Q: What is the target?

A: Shikimate kinase from the Bacteroidota/Chlorobiota group, an enzyme of aromatic amino acid biosynthesis.

Q: The target sequence is: MTPRVYLTGFMASGKSTVGPLVADALGYRFLDLDWLVVVRTGKSIPEIFAEGGAEAFRKAEAQALEETTRGESHVIASGGGSLVQPGAMDLAKGAGTVVWLRTSPETVARRVGSAGDRPMLWGDDGRPLAGAPLRQRIRELMNEREPSYAHADLTVDADASPEAVARAVVEAVRAL

The starting minibinder is: MSERERALIEAYNAAFEAKRAAYEIVRRIARNAGRLSRRELERMLRIVQRILDLLDDLMEWLLIQIDKERERRRR

Co-folded model of the target and the binder:
Amino acid sequence: MTPRVYLTGFMASGKSTVGPLVADALGYRFLDLDWLVVVRTGKSIPEIFAEGGAEAFRKAEAQALEETTRGESHVIASGGGSLVQPGAMDLAKGAGTVVWLRTSPETVARRVGSAGDRPMLWGDDGRPLAGAPLRQRIRELMNEREPSYAHADLTVDADASPEAVARAVVEAVRAL
Amino acid sequence: MSERERALIEAYNAAFEAKRAAYEIVRRIARNAGRLSRRELERMLRIVQRILDLLDDLMEWLLIQIDKERERRRR
Repeated sequence: MTPRVYLTGFMASGKSTVGPLVADALGYRFLDLDWLVVVRTGKSIPEIFAEGGAEAFRKAEAQALEETTRGESHVIASGGGSLVQPGAMDLAKGAGTVVWLRTSPETVARRVGSAGDRPMLWGDDGRPLAGAPLRQRIRELMNEREPSYAHADLTVDADASPEAVARAVVEAVRAL
Repeated sequence: MSERERALIEAYNAAFEAKRAAYEIVRRIARNAGRLSRRELERMLRIVQRILDLLDDLMEWLLIQIDKERERRRR
């Protein structure tokens, strides 16, 4: 059985909930990549941004991802952009099994509830999108990321409940 | 560093720690799943998932505000 399971997916895909459930079912440890960044650097994420911006954070994130390749019996939740970075998907696929938790735009819209807390979901007027414009914005953002996510080893329907999604991930991983 | 920037960072770090605590909630629910009906389990996990999503939203928004505050102070 694979020594490492990497979970990736768009916002509201449930990585942080599904991850611990999958880890429990496999007898694996759950590892949040952002937490590993903090442990490795000894700095909070805002401190990393203060010292070198997004570039410094992406570098620290890539180093943490590489470190995960040396551990065994882990389920790793990566941020939505982490495996989109150059070389990251290939590294993760070489070290373990990458699972895309795929959501529909309709599910994302339902789970975010309101666009008020997510500036990427605001219109040109600075107001939160709603209804059809919100779904269209989500679809556009997903279309930008899906070519990268599609390189995952496995795709699991994440529109279902967290328990059902975790069960599907465990079944798919065990069938390899 | 301004008082505003310090407050934003403190809020970010608190949300980060709350997210870590929420992973324990998921673990506890999973370990007791055999004592729960399927519908109870689904409801509890759906609520925790929303909590985690909202914490991610808050943290992302805070990072944007911190970056804006730092850029403003450099000018």

Where do they meet?

A: Two binder helices lie across target helices, loops and a strand, including Ser16 to Asp24, Phe30 to Pro46, Asp117 to Pro119 and Ser161 to Glu163. All structures and binding outcomes here are computed, not measured.

Q: Binder Leu45 touches target Leu21, Pro162 and Glu163; Arg74 has no steady partner. What would you expect from Leu45Val/Arg74Ile?

A: Expect weaker binding than the start, our running best. Val45 no longer reaches Glu163, which may explain it; Ile74 finds no partner.

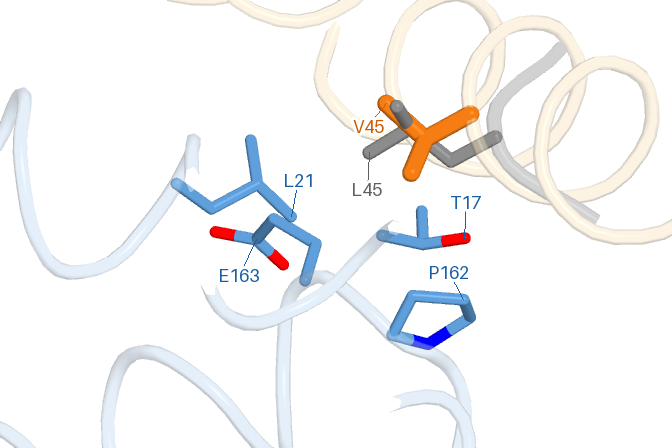
Leu45Val near target Leu21, Pro162 and Glu163, with the old side chain gray, the new orange and target residues blue. Only one of the repeated predictions is pictured each time, with dashes for its possible hydrogen bonds; only those that persist from model to model count as bonds in the text.

Q: Phe16 rests against target Asp34, Trp35 and Val38, and Gln49 against Thr17 and Pro162. Is Phe16Tyr/Gln49Ile predicted to bind worse?

A: Yes, far worse. No reliable placement emerges, so contacts cannot say which edit matters.

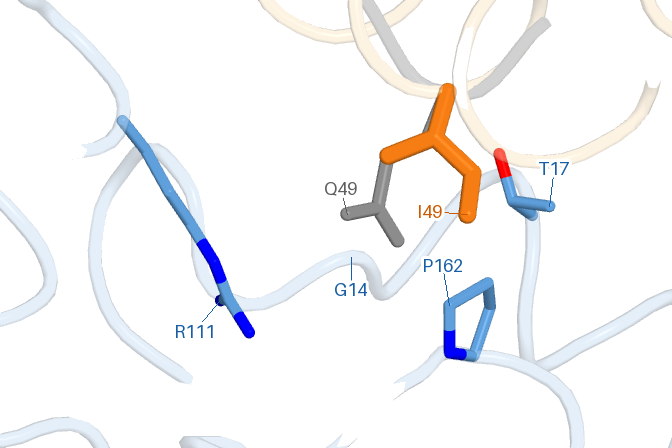
Gln49Ile near target Thr17 and Pro162.

Q: Arg46 only grazes target Pro162. Could Phe16Asn/Arg46Gln weaken the interaction?

A: Yes, it likely does. Gln46 meets Pro162, but Asn16 holds no steady contact. A small polar group probably cannot replace a ring against the target's Trp35 and Val38.

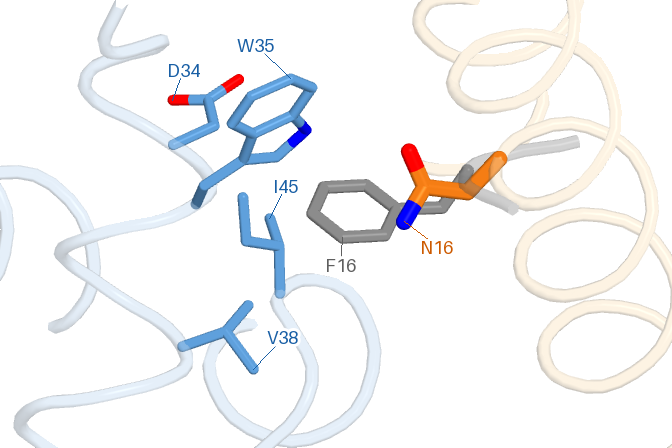
Phe16Asn near target Asp34, Trp35 and Val38.

Q: Lys19 brushes target Ser16 and Asp32; Val26 sits on Pro20 and Leu21. What about Lys19Ala/Val26His?

A: Expect much weaker binding, with no dependable pose. Histidine may be too bulky for that nonpolar patch, though Ala19 could contribute.

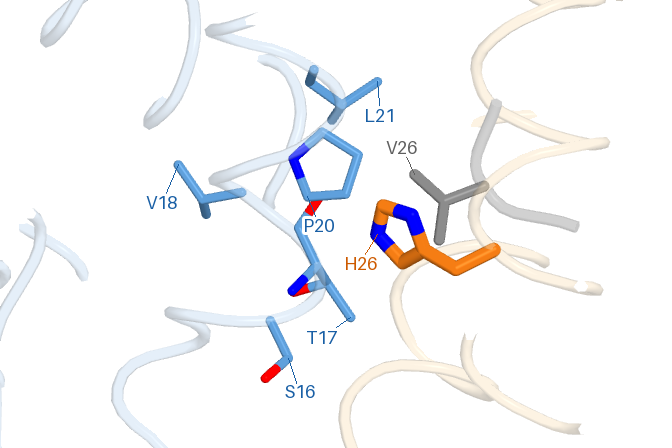
Val26His near target Pro20 and Leu21.

Q: Tyr23 touches target Ser16, Pro20 and Phe30 and hydrogen-bonds to Asp32. Is Tyr23Gln/Leu45Asp predicted to bind worse?

A: Yes, worse. Gln23 keeps only the hydrogen bond. Asp45 loses Glu163 and puts charge against target Leu21 and Pro162, a plausible cost.

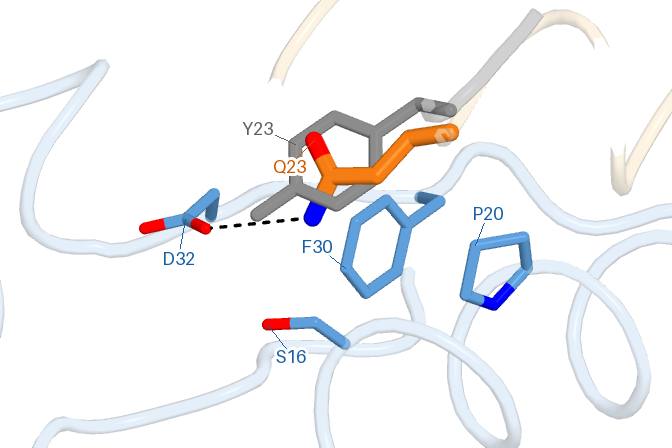
Tyr23Gln near target Ser16, Pro20, Phe30 and Asp32.

Q: Leu63 leans on target Pro46. Could Gln49Leu/Leu63Phe weaken the interaction?

A: Yes, the predicted loss is large. Leu49 keeps only Thr17, while Phe63 meets target Phe49, Ala54, Phe57 and Arg58. The binder shifts, pulling Val26 off target Pro20, perhaps to accommodate the new ring.

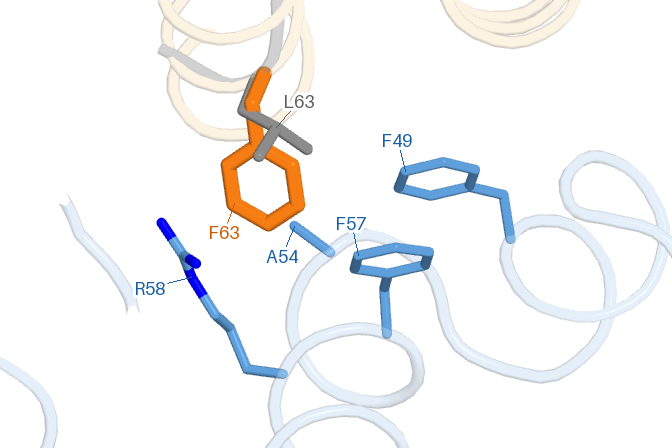
Leu63Phe near target Phe49, Ala54, Phe57 and Arg58, with the old binder laid onto the new pose.

Q: Leu52 lies against target Ser16 and Thr17. What would you expect from Leu52Gln/Arg74Met?

A: Expect roughly unchanged binding. Gln52 hydrogen-bonds to both residues' backbones and Thr17's side chain, perhaps offsetting lost hydrophobic packing. Met74 has no steady partner.

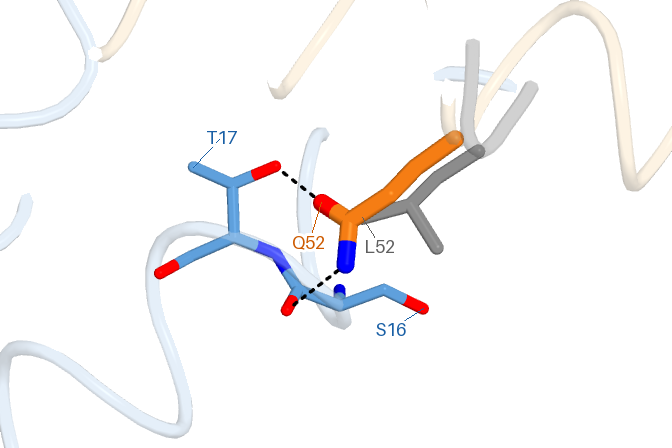
Leu52Gln near target Ser16 and Thr17.

Q: Returning to the ring on target Trp35 and the lysine near Ser16, is Phe16Trp/Lys19Tyr predicted to bind worse?

A: Yes, far worse. Trp16 adds target Ile45 and Tyr19 hydrogen-bonds to Ser16, but binder Tyr23 loses Ser16 and Asp32. The larger rings may crowd it out.

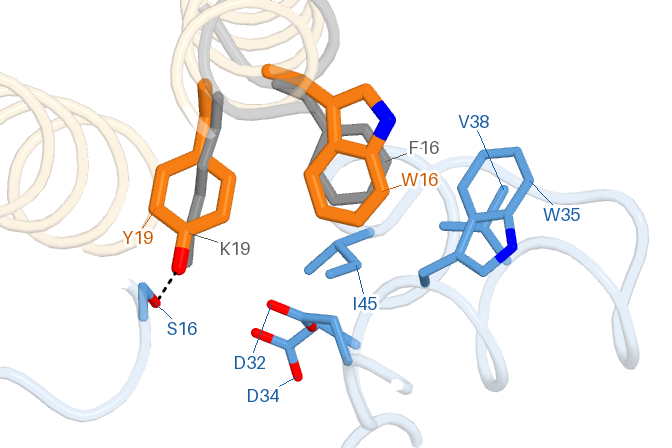
Phe16Trp/Lys19Tyr near target Ser16, Asp32, Trp35 and Ile45.

Q: Could Tyr23Gln/Gln49Ser, changing the partners of target Asp32 and Thr17, weaken the interaction?

A: Yes, it likely does. Gln23 retains Phe30 and Asp32, and Ser49 hydrogen-bonds to Thr17. However, both Ser49 and binder Leu45 lose target Pro162, possibly loosening that end.

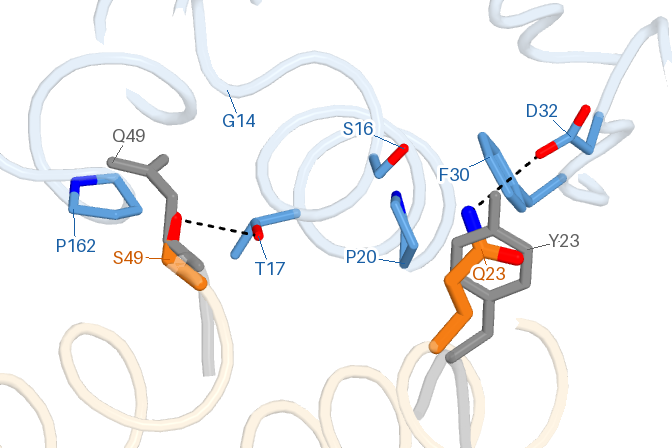
Tyr23Gln/Gln49Ser near target Thr17, Phe30, Asp32 and Pro162.

Q: Asp57 forms a salt bridge with target Arg118 but sits near the like-charged Asp117. What about Gln49Ser/Asp57Gly?

A: Expect about the same binding. Ser49 again bonds to Thr17. Gly57 sheds attraction and repulsion together, while binder Asp53 and Trp61 gain target Arg118 and Trp122, respectively. These changes may balance.

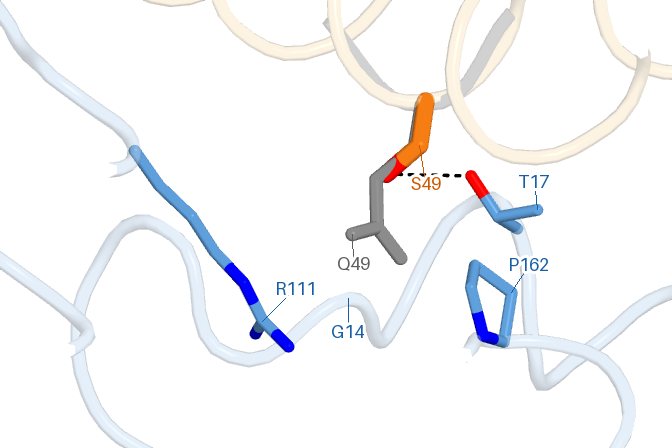
Gln49Ser near target Thr17 and Pro162.

Q: Is Val26Tyr/Gln49Ile, at the contacts with target Pro20 and Thr17, predicted to bind worse?

A: Yes, far worse, without a reliable pose. Both a ring at 26 and Ile49 appeared in earlier large losses, so either could be responsible.

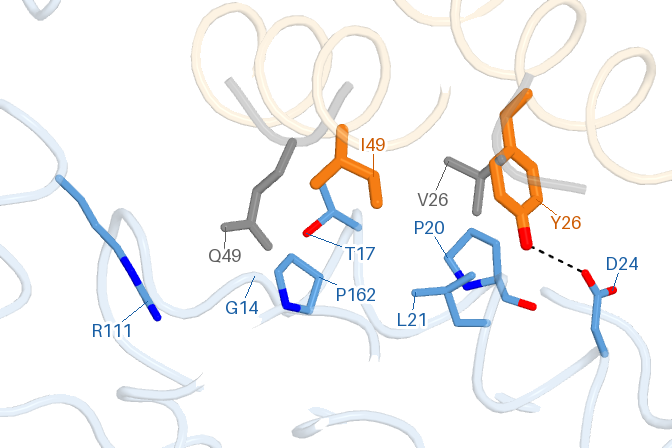
Val26Tyr/Gln49Ile near target Thr17, Pro20, Leu21 and Pro162.

Q: Trp61 hardly reaches target Asp117. Could Tyr23Gln/Trp61Ile weaken the interaction?

A: Unlikely; it should strengthen it, and this becomes the running best. Gln23 hydrogen-bonds to target Ser16 and Asp32 and touches Phe30, while Ile61 settles against Asp117. Earlier Gln23 losses may reflect the accompanying edits, though neither edit here is isolated.

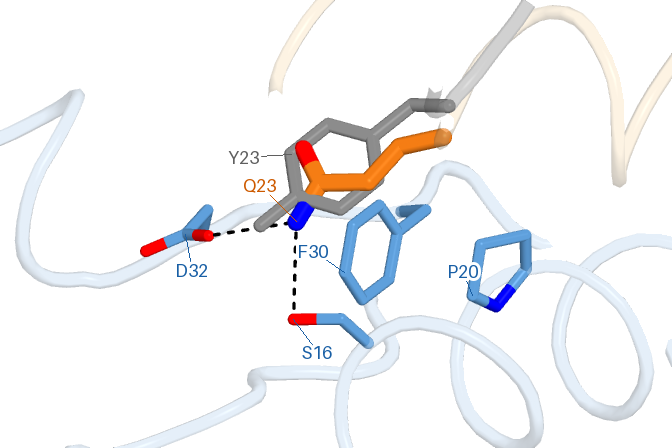
Tyr23Gln near target Ser16, Phe30 and Asp32.

Q: On that design, Gln49 still touches target Thr17 and Pro162, and Asp53 skims Ala12, Arg111 and Arg118. What would you expect from Gln49Asn/Asp53Asn?

A: Expect weaker binding. Asn49 keeps both partners and hydrogen-bonds to Thr17, and Asn53 remains peripheral. Binder Leu45 loses target Pro162, a possible cause.

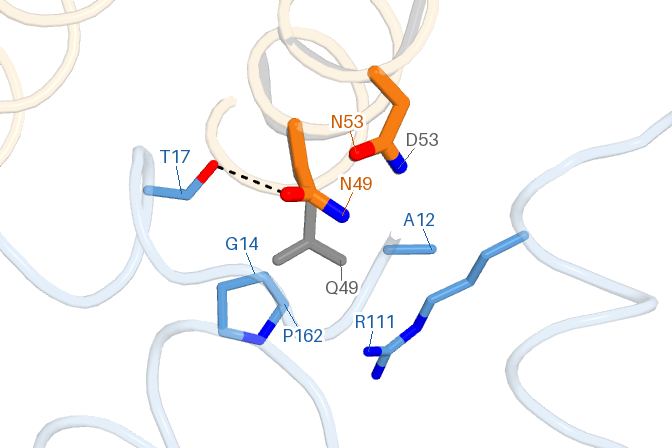
Gln49Asn/Asp53Asn near target Ala12, Thr17, Arg111 and Pro162.

Q: Glu42 sits near the target's similarly charged Glu163. Is Glu42Asp/Gln49Asn predicted to bind worse?

A: Yes, worse, although Asp42 hydrogen-bonds to target Ser161, Asn49 to Thr17, and binder Arg38 pairs with Glu163. Leu45 again loses Pro162, casting suspicion on the shared Asn49.

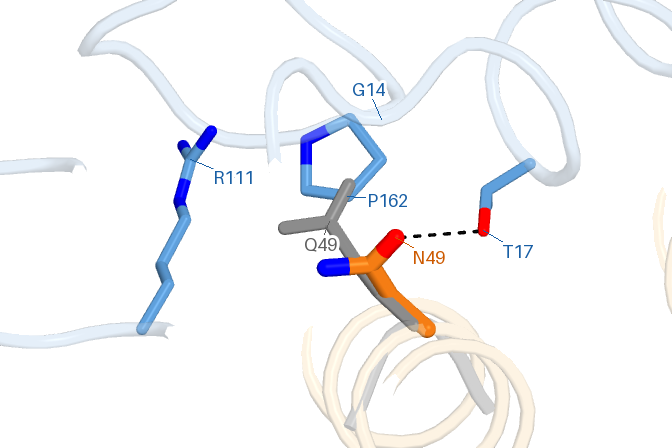
Gln49Asn near target Thr17 and Pro162.

Q: Arg20 rests on target Trp35, and Asp57 still pairs with Arg118. Could Arg20Met/Asp57Gly weaken the interaction?

A: Unlikely; binding should improve, making this the running best. Met20 touches target Trp35 and Asp32. Gly57 gives up its salt bridge, as does binder Lys19 with Asp32, but Glu60 and Ile61 gain target Pro119. Methionine may suit the tryptophan, and glycine may let the loop approach.

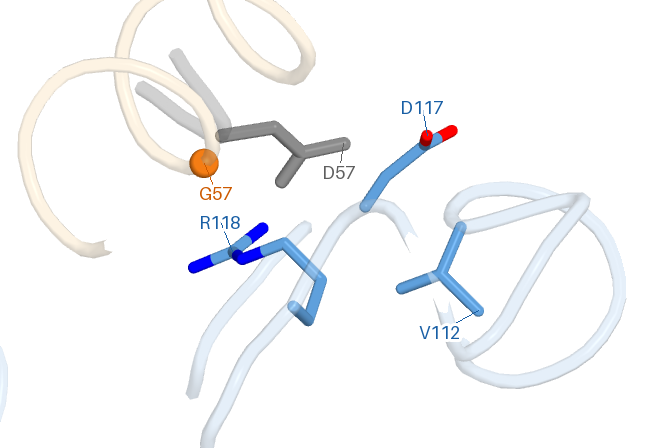
Asp57Gly near target Asp117 and Arg118.

Q: Now Asp53 touches target Ala12, and Ile61 touches Asp117, Pro119 and Trp122. What about Asp53Asn/Ile61Tyr?

A: Expect little change. Asn53 adds hydrogen bonds involving backbone at target Arg111 and Arg118. Tyr61 keeps Pro119 and Trp122 but loses Asp117, so gains and losses may cancel.

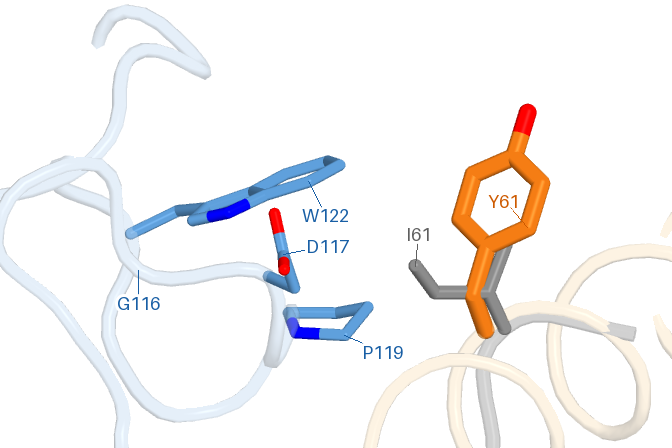
Ile61Tyr near target Asp117, Pro119 and Trp122.

Q: Gln23 bonds to target Ser16 and Asp32; Leu41 just grazes Glu163. Is Gln23Tyr/Leu41Arg predicted to bind worse?

A: No, about equally. Tyr23 keeps both bonds and adds Pro20, and Arg41 forms a salt bridge with Glu163. Binder Ala30 and Gln49 lose target Asp24 and Pro162, respectively, perhaps offsetting this.

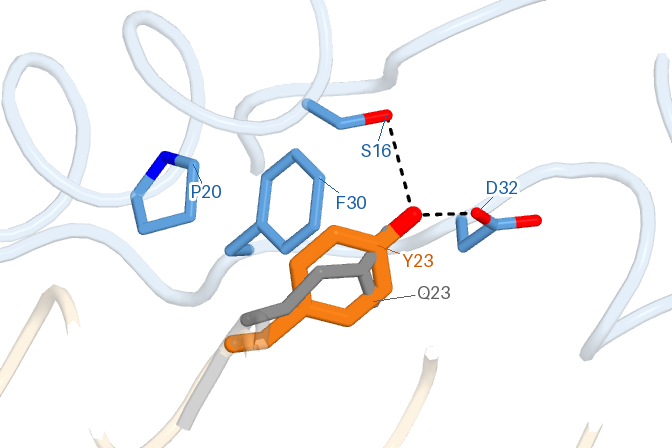
Gln23Tyr near target Ser16, Pro20, Phe30 and Asp32.

Q: Which design is best overall?

A: The one carrying Arg20Met/Tyr23Gln/Asp57Gly/Trp61Ile, with a confidently modelled interface and stronger predicted binding than the start: MSERERALIEAYNAAFEAKMAAQEIVRRIARNAGRLSRRELERMLRIVQRILDLLDGLMEILLIQIDKERERRRR

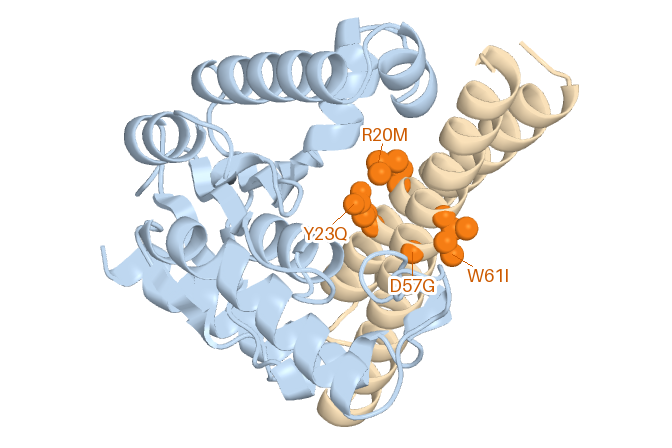
The final complex, with the target pale blue, the binder pale orange and changed side chains as orange spheres.

Q: What does this target want from a binder?

A: The predictions favor well-sized nonpolar side chains: binder Phe16 and Met20 around target Trp35, Val26 on Pro20 and Leu21, Leu45 on Leu21 and Pro162, and Leu63 on Pro46. Position 23 suits glutamine or tyrosine, hydrogen-bonding to target Ser16 and Asp32. Gln49 spans target Thr17 and Pro162, and no design replacing it improves. Beside the target's Asp117 to Trp122 loop, Gly57 with Ile61 is favored, with Tyr61 apparently tolerated.

Since edits come in pairs, individual blame is uncertain. Still, the predictions argue against replacing Phe16, putting rings at 26 or 63, shortening or charging Leu45, and adding polar contacts at the expense of existing packing.